# Mutating a minibinder against a yeast oxidase-domain protein

The target was a pyridoxamine 5'-phosphate oxidase N-terminal domain-containing protein from the yeast family Saccharomycetaceae, possibly just one domain of it. Its binding site combined helices and loops, with both nonpolar and charged side chains.

Target sequence: MSTVDKFPRGLIDLIKVSKYVHVATCSSSCVPSVSLMNYIYISSSDSFDPTDNNDYVIFATSRHSEKYENMLANPTISLLFHDWLAANSLTPKKATAPSPSSPSSSNNARFVNLLQDLTEGELNQISASIRGVAEIINPLGQESKYYKRLLLRANPDADVFILGSDTVLIKVKMRSAKVSDIDNNTNIYI

The 90-residue starting binder faced this site mainly with helices 1 and 3.

Starting sequence: GRFSDAELRAKLKELLALLREQIRQVDPSEPRFRAMQVRVYALAEEYLGMMDAGVVGERARITRYRLMRAVRDLYYFIIRNGYYDHHHHQ

All structures and binding effects here were computed, and confirming them would take experiments. Each design was compared with the parent sequence, meaning the best one up to that point. Mutations always refer to binder residues.

## Design 1: Tyr76Asn

Binder Tyr76, in helix 3, rested against target Leu90. With asparagine there, predicted binding was essentially unchanged, and the parent sequence stayed. The smaller side chain only grazed target Leu85, Ser89 and Leu90, suggesting that the ring had contributed little.

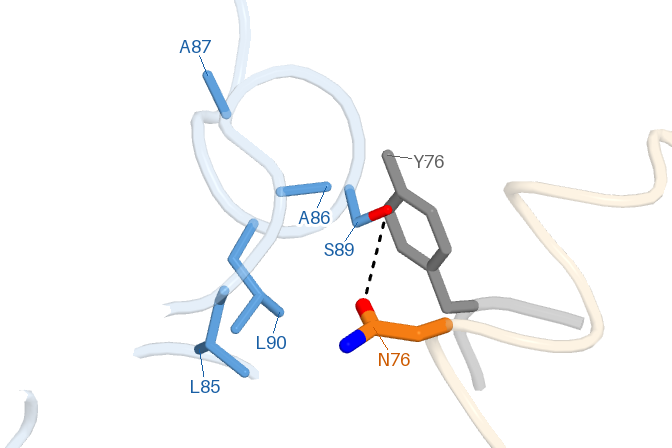
Tyr76Asn near target Leu85, Ser89 and Leu90, with the old side chain in gray, the new one in orange and target residues in blue. Only one of the repeated predictions is pictured each time, with dashes for its possible hydrogen bonds; some don't hold up in repeat predictions, and the text doesn't count them.

## Design 2: Tyr75Phe + Tyr84Met

In helix 3, binder Tyr75 touched target Leu90, Phe111 and Val112, while loop residue Tyr84 had no consistent contact. The pair left predicted binding about the same and was not kept. Phe75 met target Leu90, Asn108 and Phe111, and Met84 remained unengaged. One aromatic ring apparently substituted for another, with little need for the hydroxyl.

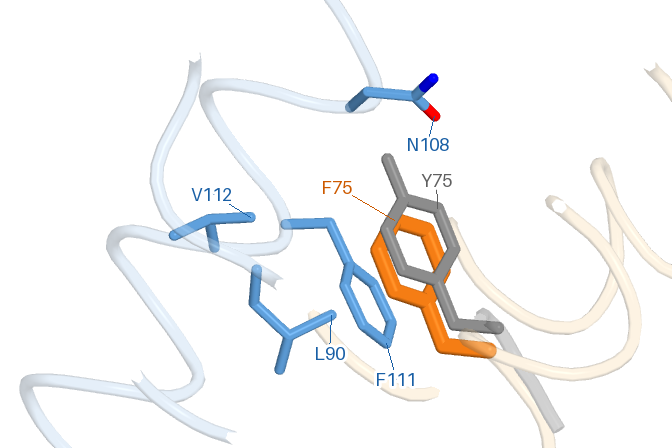
Tyr75Phe beside target Leu90, Asn108, Phe111 and Val112.

## Design 3: Arg61Phe + Arg64Pro

Both arginines lay in helix 3. Binder Arg61 formed a salt bridge with target Asp13, close to the like-charged Arg9; Arg64 paired with target Glu122 and hydrogen-bonded to the Leu118 backbone. Replacing them was predicted to impair binding, so both stayed. The mutant could not be placed reliably on the target. Losing two salt bridges or distorting the helix with proline could have been responsible.

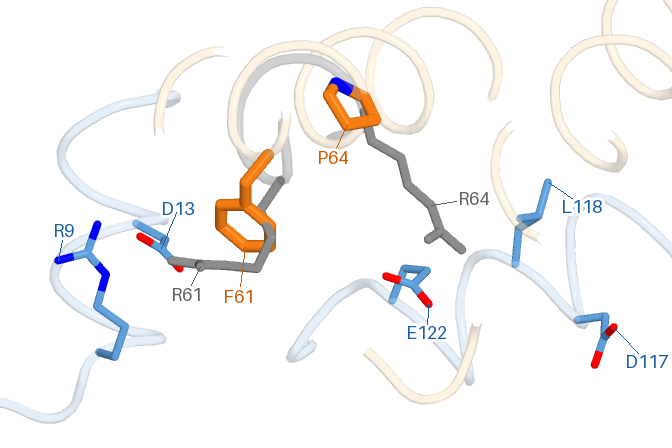
Arg61Phe + Arg64Pro with target Arg9, Asp13, Leu118 and Glu122.

## Design 4: Arg72Tyr + Ile79Val

Binder Arg72, in helix 3, made a salt bridge with target Asp83 and touched Leu85 and Leu115. Further along, Ile79 just brushed target Ser89 and Leu90. Predicted binding hardly moved, and neither mutation was retained. The binder shifted, bringing Tyr72 against target Leu85 and Ala87, while Val79 had no lasting contact. New packing may have offset lost polar bonds, including binder Lys11's salt bridge with target Asp117.

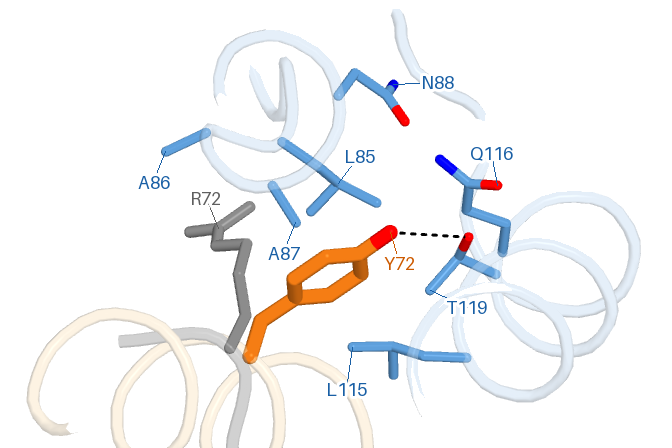
Arg72Tyr among target Leu85, Ala87, Leu115 and Thr119.

## Design 5: Tyr75Asn

Binder Tyr75 still lay against target Leu90, Phe111 and Val112. Asparagine was predicted to boost binding, and this design became the parent sequence. The binder settled into a different position, with Asn75 against target Leu115 and Gln116, and its N-terminal Arg2 hydrogen-bonded to target Gly121, backbone to backbone. Removing the bulky ring, which phenylalanine had preserved, probably allowed this arrangement.

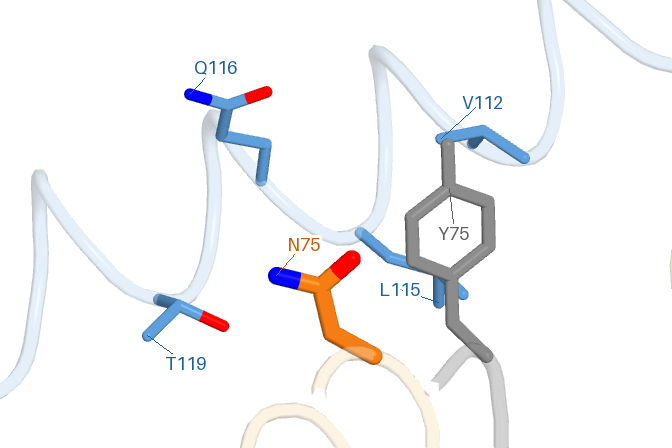
Tyr75Asn with target Val112, Leu115, Gln116 and Thr119, the old binder overlaid on the new pose.

## Design 6: Tyr84Trp

After that shift, the binder's loop residue Tyr84 touched target Asn108, Phe111 and Val112. Tryptophan improved predicted binding and was carried forward. It kept those neighbors, while binder Leu74 and Ile78 gained contact with target Phe111. The larger ring likely helped bury this nonpolar patch, outweighing hydrogen bonds lost by binder Arg2 and Gln22.

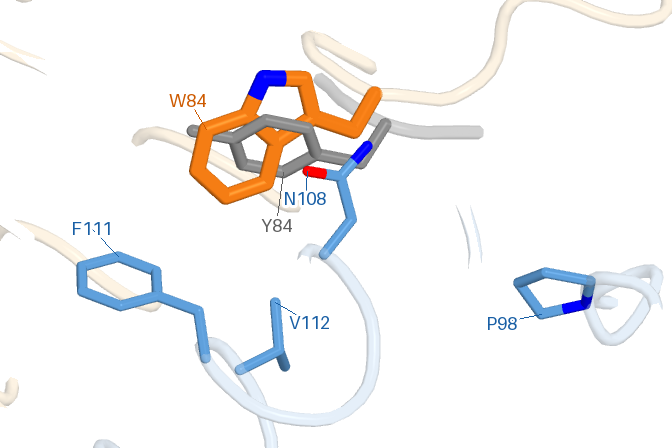
Tyr84Trp beside target Pro98, Asn108, Phe111 and Val112.

## Design 7: Leu15His

In helix 1, binder Leu15 nestled against target Phe111 and Leu114. Predicted binding was sharply reduced with histidine, so leucine stayed. His15 touched target Leu114 and Leu118 and hydrogen-bonded to the Leu114 backbone, but no longer met Phe111. Burying a polar ring among greasy side chains probably cost more than one hydrogen bond could repay.

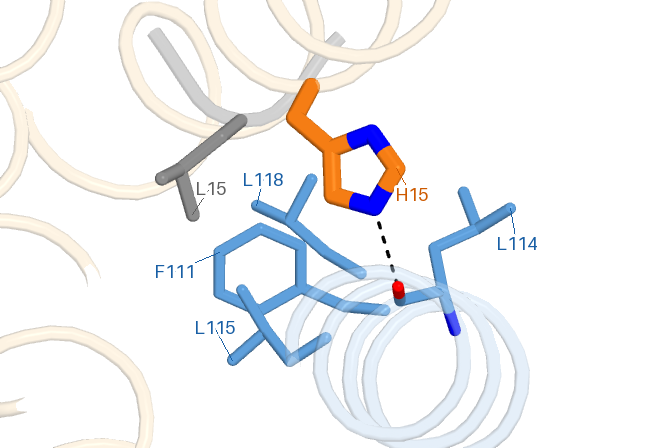
Leu15His among target Phe111, Leu114, Leu115 and Leu118.

## Design 8: Ala60Pro + Arg64His

Early in helix 3, binder Ala60 had no regular target partner, while Arg64 formed a salt bridge with target Glu122. Together the mutations were predicted to improve binding, and both entered the parent sequence. His64 lay against target Glu122 and hydrogen-bonded to it; binder Phe3 and Leu8 also gained contacts with that glutamate. The shorter histidine may have let them gather around it, although Pro60, still without contacts, could have acted through the helix's shape.

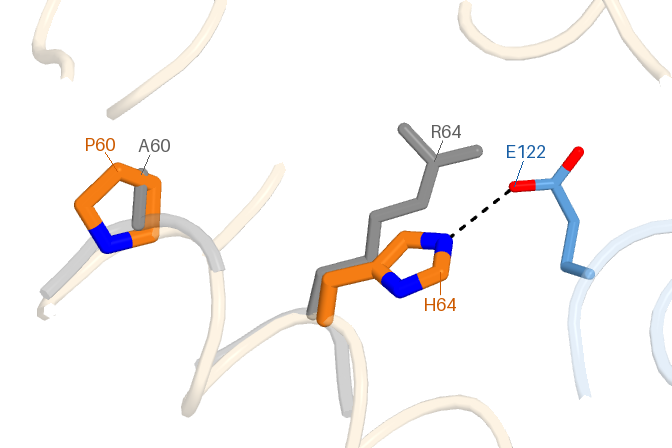
Ala60Pro + Arg64His with target Glu122.

## Design 9: Ile62Asp + His64Arg

Binder Ile62, in helix 3, covered target Asp13, Lys16 and Val17, and His64 held target Glu122. This combination was predicted to diminish binding greatly and was discarded. Asp62 lost the packing and brought a negative charge near target Asp13. Arg64 regained its salt bridge, but binder Phe3 and Leu8 lost their new contacts with target Glu122. Both charge repulsion and the loosened cluster plausibly contributed.

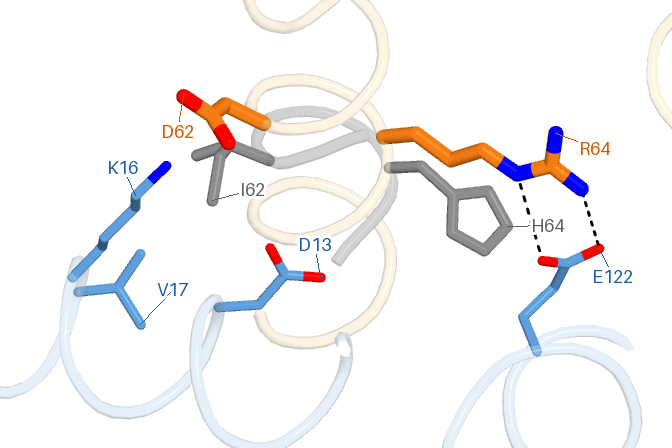
Ile62Asp + His64Arg with target Asp13, Lys16, Val17 and Glu122.

## Design 10: Arg66Leu + Gln90His

Binder Arg66, in helix 3, leaned on target Val17, while the C-terminal Gln90 had no stable contact. Predicted binding was improved, making this the new parent sequence. Leu66 still touched the valine, His90 stayed free, and binder Tyr65 and Arg69 added packing with target Asp83 and Leu123, respectively. Leucine probably suited a nonpolar neighbor better than arginine did, though neither mutation was tested alone.

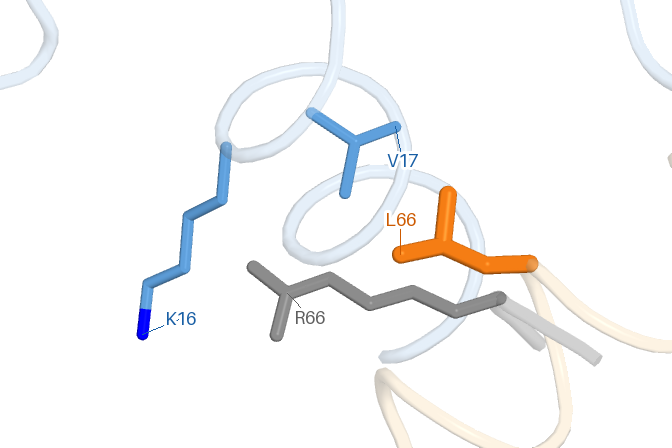
Arg66Leu beside target Lys16 and Val17.

## Design 11: Leu18Glu

Binder Leu18, in helix 1, contacted target Asn107 and Phe111. Glutamate made no appreciable difference to predicted binding and was not adopted. Glu18 still touched target Phe111 and formed a salt bridge with Arg110. That pairing may have just balanced the cost of putting a charge beside the nonpolar patch.

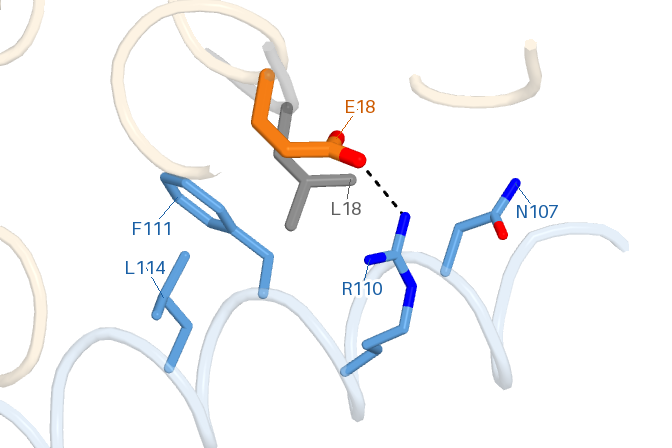
Leu18Glu near target Asn107, Arg110, Phe111 and Leu114.

## Design 12: Glu14Asn + Ile62Val

In helix 1, binder Glu14 paired with target Arg110 and touched Leu114; in helix 3, Ile62 sat against target Asp13 and Val17. The mutations reduced predicted binding, and the parent sequence stood. Asn14 kept the leucine contact but lost the salt bridge, while the shorter Val62 scarcely reached its neighbors. Either loss could have explained the decline.

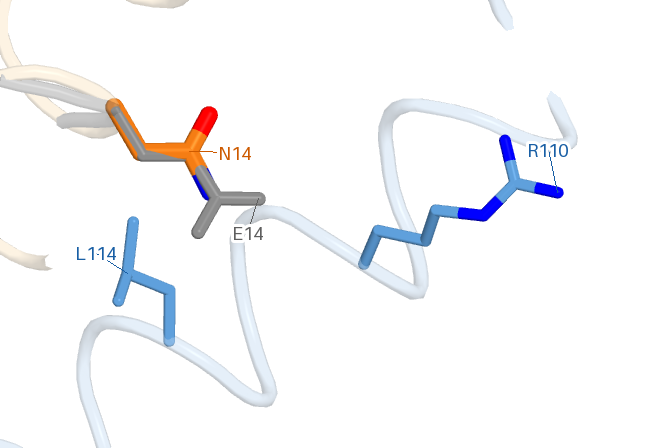
Glu14Asn beside target Arg110 and Leu114.

## Design 13: Phe3Leu

In the binder's N-terminal loop, Phe3 touched target Asp117, Gly121 and Glu122, with a backbone hydrogen bond to the last. Predicted binding was effectively unchanged by leucine, so phenylalanine remained. Leu3 retained only the Glu122 packing and hydrogen bond, which suggested that these mattered more than the ring's wider reach.

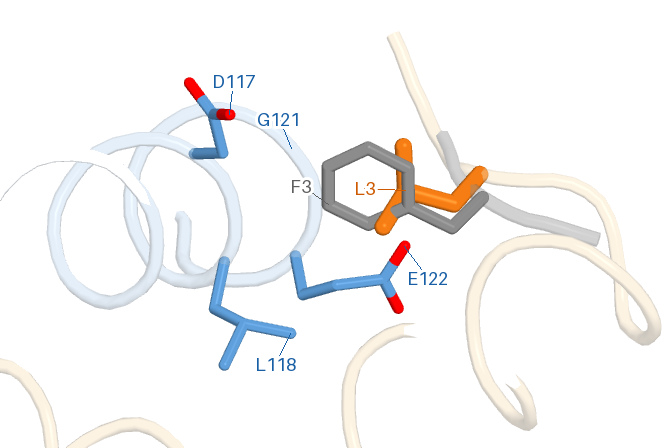
Phe3Leu near target Asp117, Leu118, Gly121 and Glu122.

## Design 14: Tyr65Glu

From helix 3, binder Tyr65 spanned target Asp13, Val17, Asp83 and Leu123, and hydrogen-bonded to Asp83. Glutamate was predicted to impair binding severely and was rejected. The binder moved, Glu65 formed a salt bridge with target Lys16, and binder Phe3 and Leu8 let go of target Glu122. A negative side chain was probably ill suited to a space flanked by two aspartates, and could not replace the ring's packing.

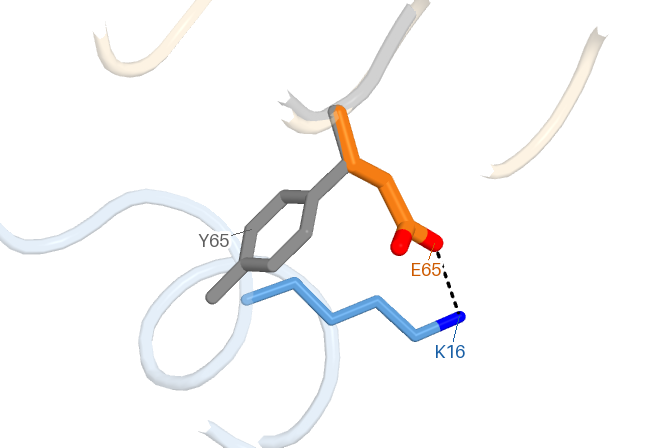
Tyr65Glu with target Lys16, the old binder overlaid on the new pose.

## Design 15: Leu8Phe + Ile62Leu

Binder Leu8, in helix 1, touched target Glu122, and Ile62 contacted target Asp13 and Val17. Predicted binding was reduced, so both mutations were dropped. Phe8 additionally reached target Leu118, and Leu62 reached target Lys16, but binder Arg2 and Phe3 lost backbone hydrogen bonds to target Gly121 and Glu122. The larger ring may have displaced the N-terminal loop, though an effect of Leu62 could not be excluded.

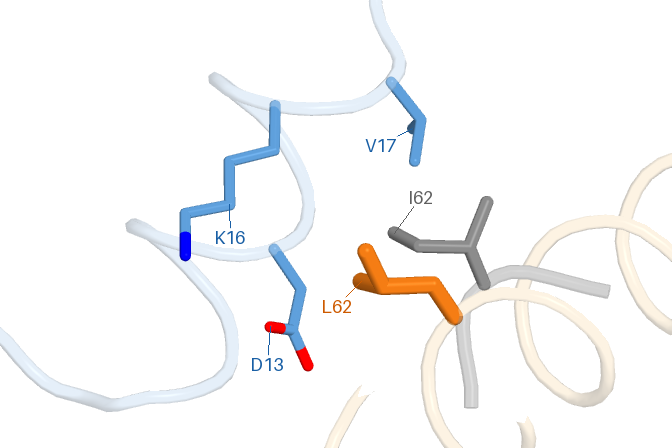
Ile62Leu beside target Asp13, Lys16 and Val17.

## The resulting binder

Design 10 was the best overall, carrying Ala60Pro + Arg64His + Arg66Leu + Tyr75Asn + Tyr84Trp + Gln90His. Its predicted binding was greatly improved over the start, and its interface was modelled with confidence. In that model, binder Trp84 lay against target Pro100 and Asn108.

Final sequence: GRFSDAELRAKLKELLALLREQIRQVDPSEPRFRAMQVRVYALAEEYLGMMDAGVVGERPRITHYLLMRAVRDLNYFIIRNGYWDHHHHH

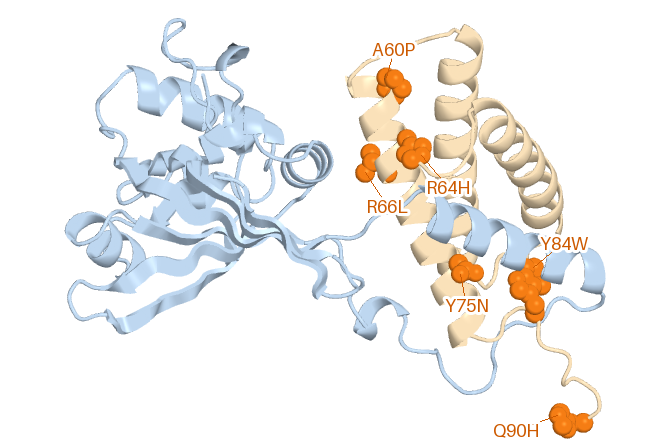
The final complex, with the target in pale blue, the binder in pale orange and side chains that differ from the start as orange spheres.

## What this target wants from a binder

The predictions favored nonpolar cover for the target's Phe111 and Leu114 patch, with leucine at binder position 15 and tryptophan at 84 nearby. At 75, the small asparagine did better than an aromatic ring. Binder Tyr65 was favored for combining broad packing with a hydrogen bond to target Asp83.

Evidence from paired mutations was less certain. It pointed to binder Ile62 and Leu66 against target Val17, His64 and Leu8 around target Glu122, and retention of the salt bridges from binder Glu14 and Arg61 to target Arg110 and Asp13. Binder positions 3, 18, 72 and 76 tolerated the substitutions tried.

The predictions argued against a polar ring at binder position 15, negative charge at 65 and probably 62, and possibly proline at 64 or extra bulk at 8. A new salt bridge or hydrogen bond did not improve predicted binding when it came at the expense of well-fitted packing.